# A minibinder on the helical surface of RacP

The target is the RacP protein from Pseudonocardiaceae: MTTMSRRGLPAHVCGEQVRMALMEARPSALTLAQLVSATKMSLSQVRRGLVYLREVLASQHGTPLIWTPGEGYRLSPELDDLIAYARAQFRRNLTQISRLITATIEPHYSWMPDDDWIRLVREQLGGARATFELLKKLNLDEPVTRLRGPKTARRTRR

The starting design is a 66-residue minibinder: MDLEVQIRLARNFKQMSLARYFLAIADAKKSPPDSEDAINAKGMAKDNLEDYYDFSKMLKELKAER

The site is a largely helical surface with hydrophobic patches around target Trp117 and Ile105 at one end and Ala86, Leu134 and Leu135 at the other. Polar target residues, including Glu55, Ser59, Gln89 and Asn93, flank the middle. The binder lays its first helix along this surface, with fewer contacts coming from its second.

All structures and outcomes here are computed, not measured. Each candidate is made from, and compared with, the best design so far, called the reference.

## Around target Gln124, Trp117 and Tyr85

The F55Q variant is predicted to bind much less tightly than the starting reference. Binder Phe55, in the second helix, only grazes target Gln124, yet with glutamine there the binder cannot be placed reliably. That contact hardly explains the loss; the ring may support the binder's own fold.

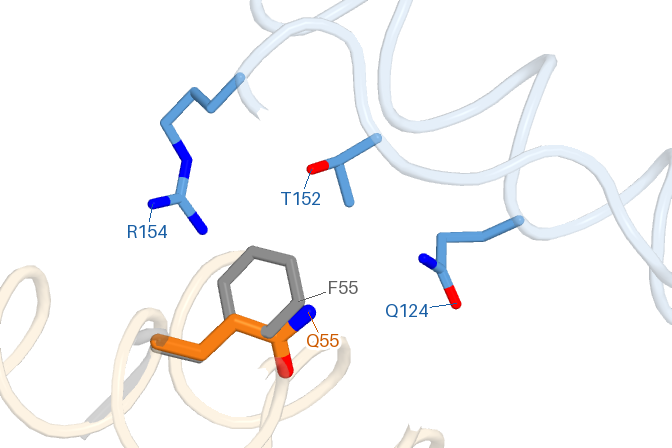
F55Q laid onto the earlier pose near target Gln124, Thr152 and Arg154, with the old side chain gray, the new one orange and target residues blue. Dashes in these pictures mark polar contacts in a single prediction; the discussion ignores those that don't recur across predictions.

The modelled complex with the A10N variant is also much weaker. Binder Ala10 rests against target Trp117, whereas the asparagine variant has no well-defined position. A larger, polar amide probably suits the indole surface less well than a methyl group.

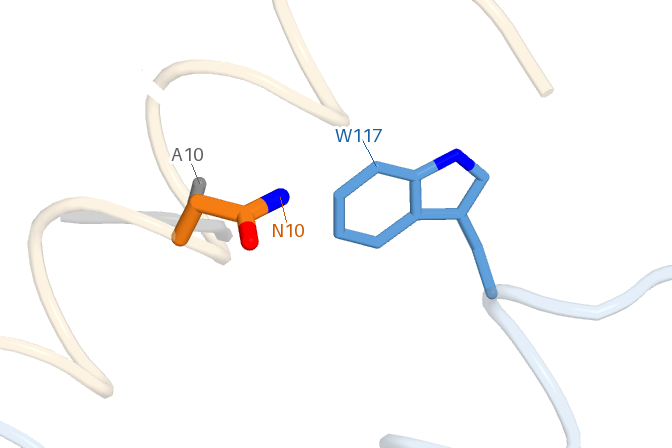
A10N laid onto the earlier pose beside target Trp117.

The predicted effect of F22Y on binding is favorable. Binder Tyr22 keeps the phenylalanine's packing against target Gly62, Thr63, Pro64 and Tyr85, giving up Ala58. Distant contacts also change, with the binder's amino terminus gaining target Tyr109. A more polar ring may suit this loop edge, though no hydrogen bond to the target appears for the hydroxyl. F22Y is carried forward.

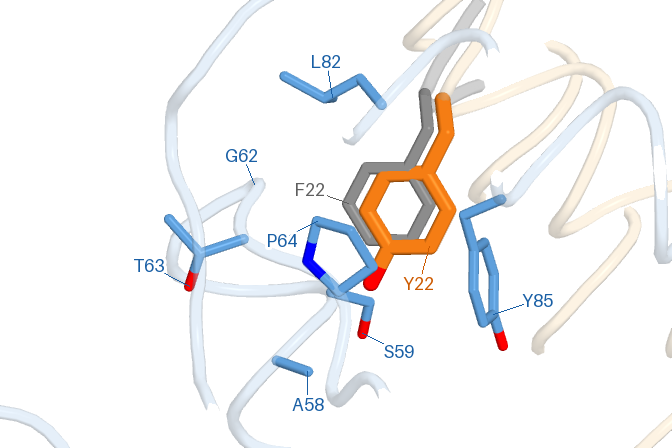
F22Y among target Ala58, Gly62, Thr63, Pro64 and Tyr85.

The Q6K variant is expected to bind about as well as the reference, and is not kept. Binder Lys6 lies against target Trp117 as the glutamine does, suggesting that the methylene groups common to both supply the contact.

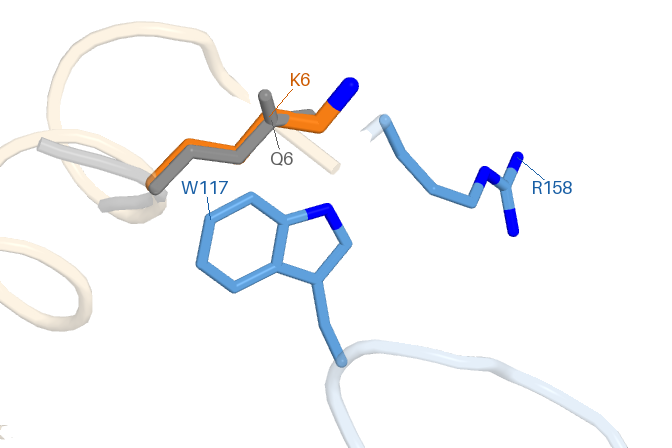
Q6K with target Trp117 and Arg158.

When F55Q is repeated in the Tyr22 background, the computed complex is again much weaker. The light touch of binder Phe55 on target Gln124 again gives way to an uncertain placement, consistent with a structural role for the ring.

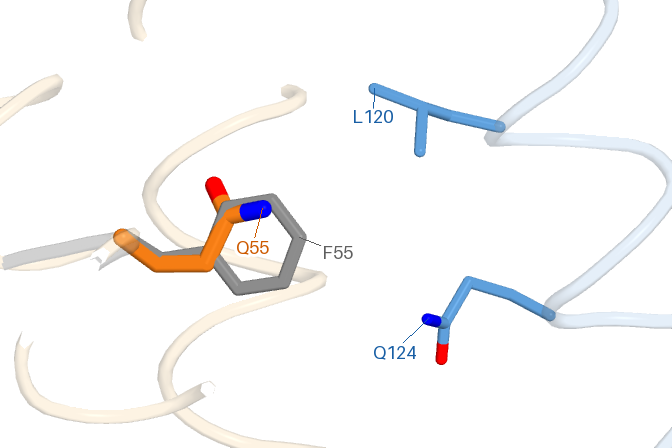
F55Q laid onto the earlier pose near target Leu120 and Gln124.

## The polar middle and its flanks

Together, N12R, G43A and S56A have a strongly unfavorable predicted effect. In the reference, binder Asn12 sits against target Asn93 and Ile97, while binder Gly43 and Ser56 make no lasting target contact. The candidate has no dependable bound arrangement. Arginine may be too long here, but either alanine could also disturb the second helix.

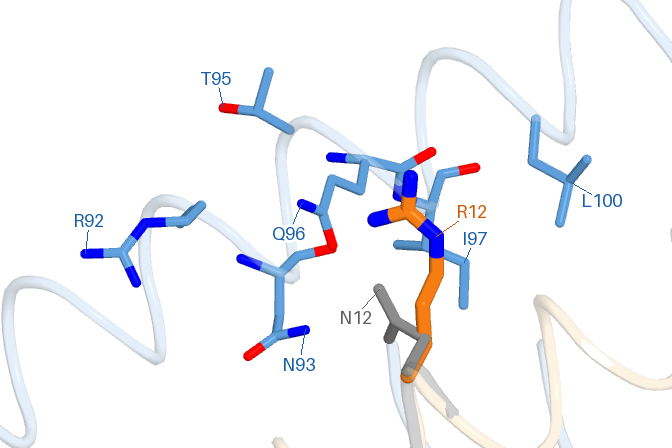
N12R laid onto the earlier pose near target Arg92, Asn93, Gln96 and Ile97.

The variant with M16S, K30Y and Y52N is predicted to bind far less tightly. Binder Met16 had packed against target Phe90 and Asn93, binder Lys30 against target Leu79 and Leu138, and binder Tyr52 against target Glu55. The lysine and tyrosine also hydrogen-bond to the target backbone. With all three replaced, no reliable placement emerges; the loss of methionine's hydrophobic reach is one plausible cause.

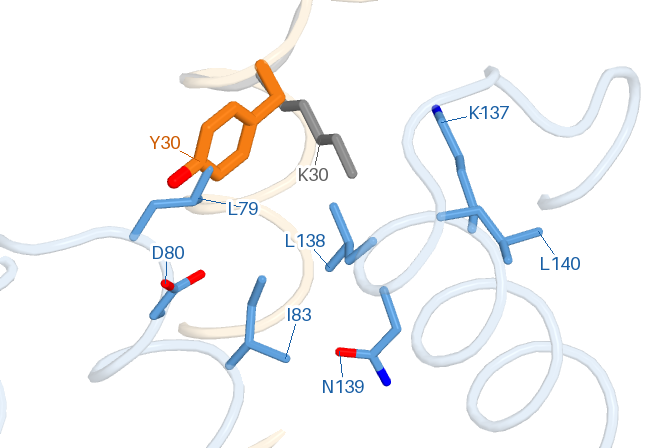
K30Y laid onto the earlier pose near target Leu79, Ile83 and Leu138.

With V5I and Q15K, the modelled complex is much weaker. Binder Val5 contacts target Leu100, and binder Gln15 brushes target Gln89 and Asn93, but neither new side chain holds a steady contact. The binder shifts, and its Tyr21 loses target Ser59 and Gly62. Either the added bulk or the new positive charge could be responsible.

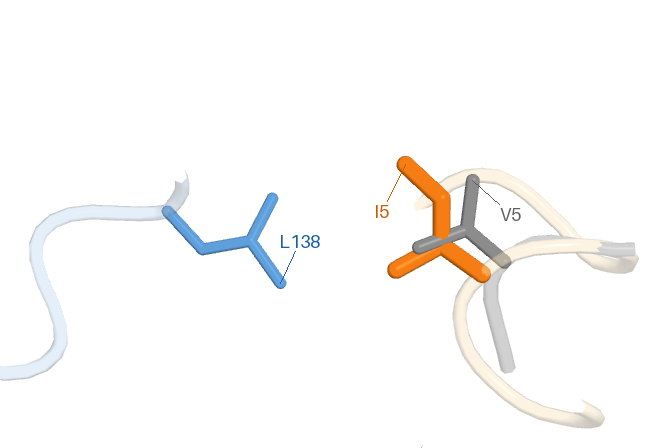
V5I near target Leu138, with the old binder laid onto the new pose.

The computed effect of L18Q with K29R is favorable. Binder Leu18 scarcely reaches target Ser59 and Tyr85, whereas Gln18 hydrogen-bonds to target Ser59 and Gln89. Binder Arg29 exchanges the lysine's hydrogen bond to the backbone of target Pro77 for packing against target Leu79. An amide bridging two polar groups is a plausible source of the gain, although neither replacement is tested alone. Both enter the reference.

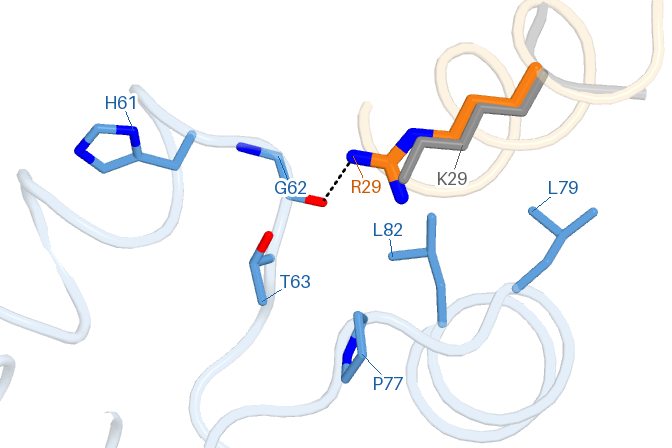
K29R near target Pro77, Leu79 and Leu82.

The variant combining Q6K, N12H and Y21H is expected to bind more tightly. Binder Lys6 stays against target Trp117. Binder His12 keeps the asparagine's side-chain hydrogen bond to target Asn93 and its packing against Ile97, losing the bond to the Asn93 backbone but adding contact with Gln96. Binder His21 only skims target Ser59, where tyrosine had packed and bonded to the backbone. Since Q6K alone was neutral earlier, one or both histidines may supply the gain. All three replacements are carried forward.

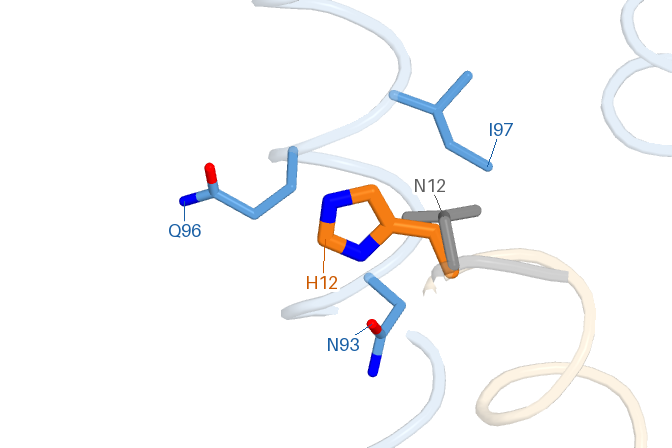
N12H with target Asn93, Gln96 and Ile97.

## The patch around target Leu134 and Leu135

With A10L, L23I and A26E, the predicted complex is much weaker. Binder Leu10 still meets target Trp117, but binder Leu9 and Phe13 lose that ring, perhaps through crowding. Binder Ile23 keeps the leucine's contacts with target Ala86, Leu134 and Leu135 but misses Leu138. Where binder Ala26 touched target Ile83 and Leu138, glutamate also reaches Leu79 and Leu82, placing a charge in hydrophobic surroundings at a probable cost.

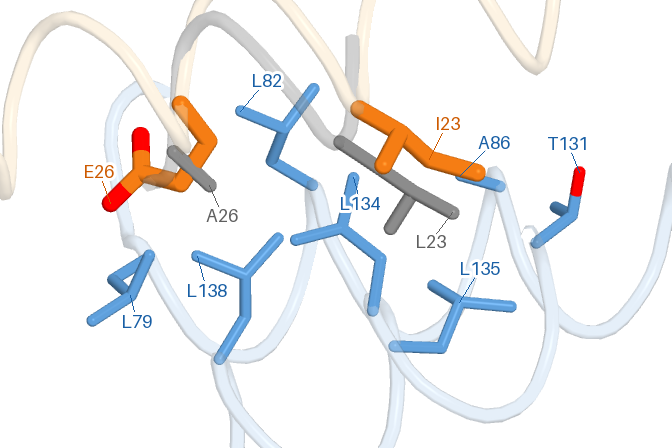
L23I and A26E among target Leu79, Leu82, Ala86, Leu134, Leu135 and Leu138.

The modelled effect of Q18S, L23V and R29S is unfavorable. Binder Ser18 loses the glutamine's hydrogen bonds to target Ser59, Gln89 and the Arg54 backbone. Binder Val23 no longer reaches target Ala86 or Leu138, although binder Ser29 retains target Leu79. Shorter side chains seem to leave gaps at both the polar and the hydrophobic site.

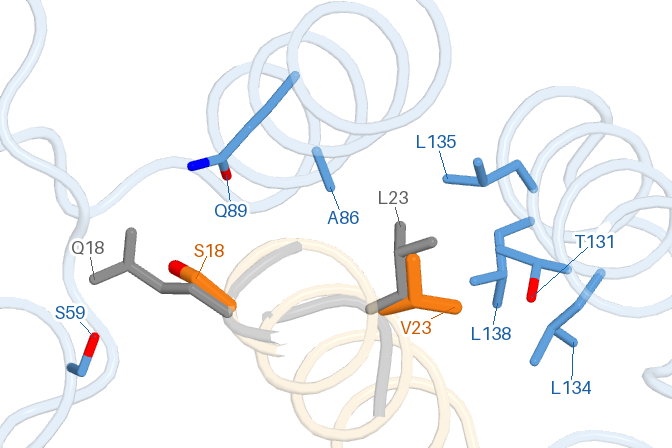
L23V and Q18S with target Ser59, Ala86, Gln89, Leu134, Leu135 and Leu138.

The variant with A24N and E36D is predicted to bind about as well as the reference, which stays unchanged. Binder Ala24 grazes target Leu134, while Asn24 hydrogen-bonds to the target's terminal Arg158. Neither acid at binder position 36 has a steady target partner. Packing lost by binder Val5 and Ile25 may offset the new bonds.

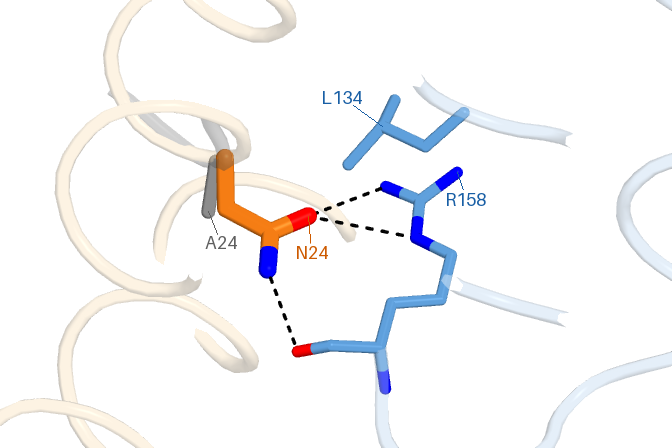
A24N with target Leu134 and Arg158.

The computed complex with M1F, A10G and L23Y is weaker. Binder Phe1 keeps target Trp117 and trades Tyr109 for Ile105 and Ile118, while binder Gly10 loses the alanine's contact with Trp117. Binder Tyr23 leaves target Leu134 and Leu138 for Val144 and Leu147. The hydrogen bonds from binder Asp2 to target Tyr109 and binder Arg20 to target Thr131 also disappear, suggesting a less snug fit along the helix.

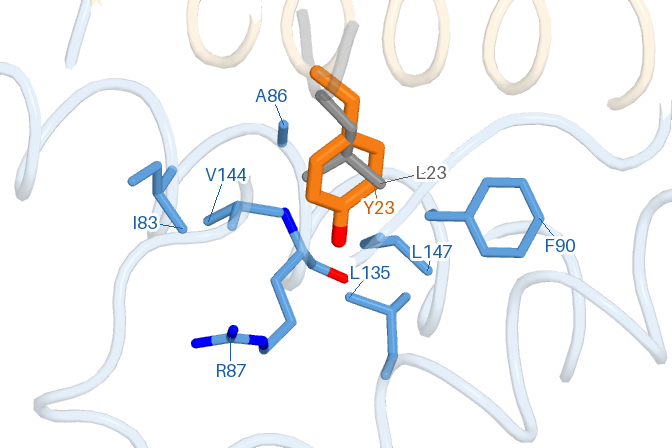
L23Y among target Ala86, Leu135, Val144 and Leu147.

## The margins at target Trp117, Glu55 and Arg54

The predicted effect of M1F, L23R and M58F is strongly unfavorable. Binder Met1 and Met58 both lie against target Trp117 in the reference, but this candidate cannot be placed with confidence. A charge in the hydrophobic seat of binder Leu23 is a likely cause, though the phenylalanines may contribute.

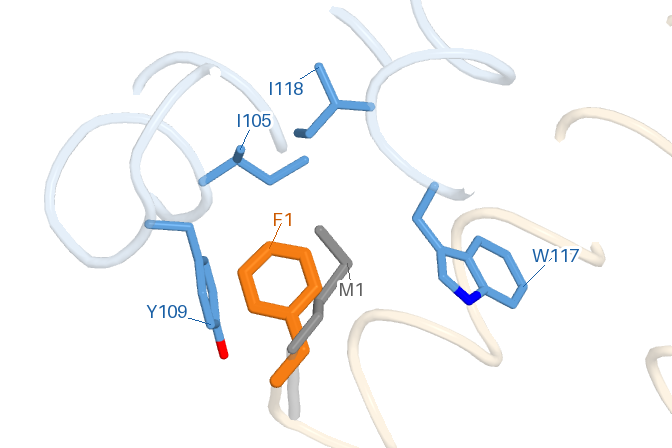
M1F laid onto the earlier pose near target Ile105, Tyr109, Trp117 and Ile118.

The Y52H variant is expected to bind about as tightly as the reference, and is not adopted. Binder His52 preserves the tyrosine's hydrogen bond to the backbone of target Glu55 but loses the one to its side chain, which apparently matters little.

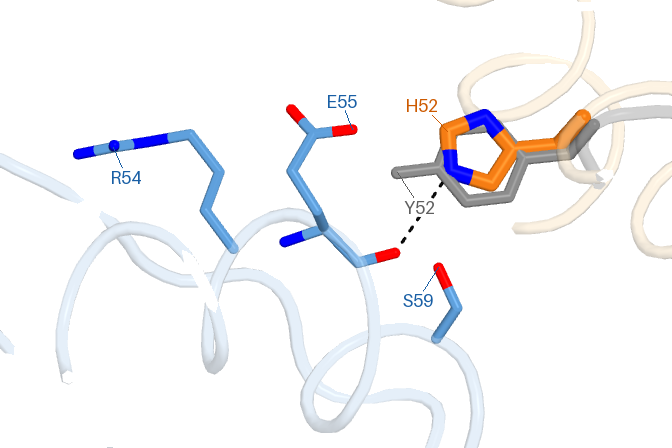
Y52H beside target Arg54, Glu55 and Ser59.

The modelled complex with Q15E is likewise about as tight, so the reference stands. Binder Glu15 retains the glutamine's hydrogen bond to target Gln89 and its packing against Asn93, and adds a salt bridge to target Arg54. The cost of desolvating the charges, or small contact losses elsewhere, may cancel the benefit.

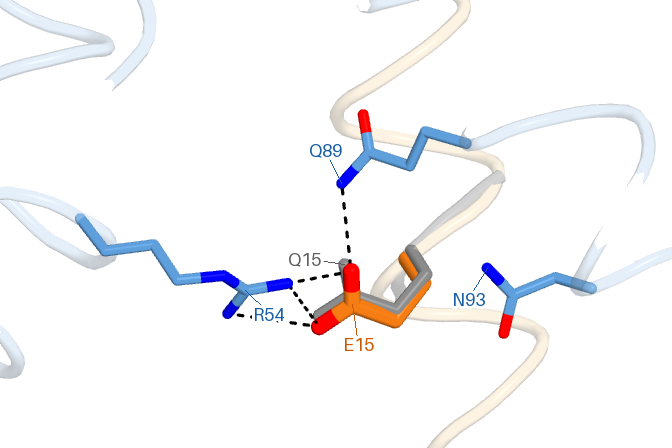
Q15E with target Arg54, Gln89 and Asn93.

## The whole interface

The best design carries Q6K, N12H, L18Q, Y21H, F22Y and K29R. Its interface is modelled with confidence, and it is predicted to bind far more tightly than the start.

Its sequence is: MDLEVKIRLARHFKQMSQARHYLAIADARKSPPDSEDAINAKGMAKDNLEDYYDFSKMLKELKAER

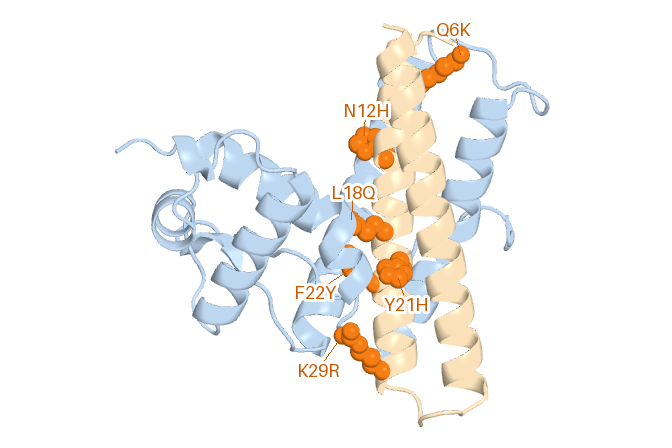
The final complex, with the target pale blue, the binder pale orange and side chains that differ from the start as orange spheres.

The predictions favor a first helix that carries most of the interface through hydrophobic side chains: binder Leu9 and Phe13 near target Trp117, binder Met16 and Ala19 against target Phe90, and binder Leu23 among the target's leucines. They favor tyrosine at binder position 22 and polar groups long enough to reach their partners, with binder His12, Gln18 and Arg20 bonding to target Asn93, Gln89 and Gln124, respectively. Binder positions 6, 15 and 52 each accept more than one polar side chain.

The models disfavor glutamine in place of binder Phe55 and asparagine in place of Ala10. Less certainly, because the evidence comes from combined replacements, they argue against changing binder Leu23, shortening Met16 or Gln18, or putting a charge at position 26.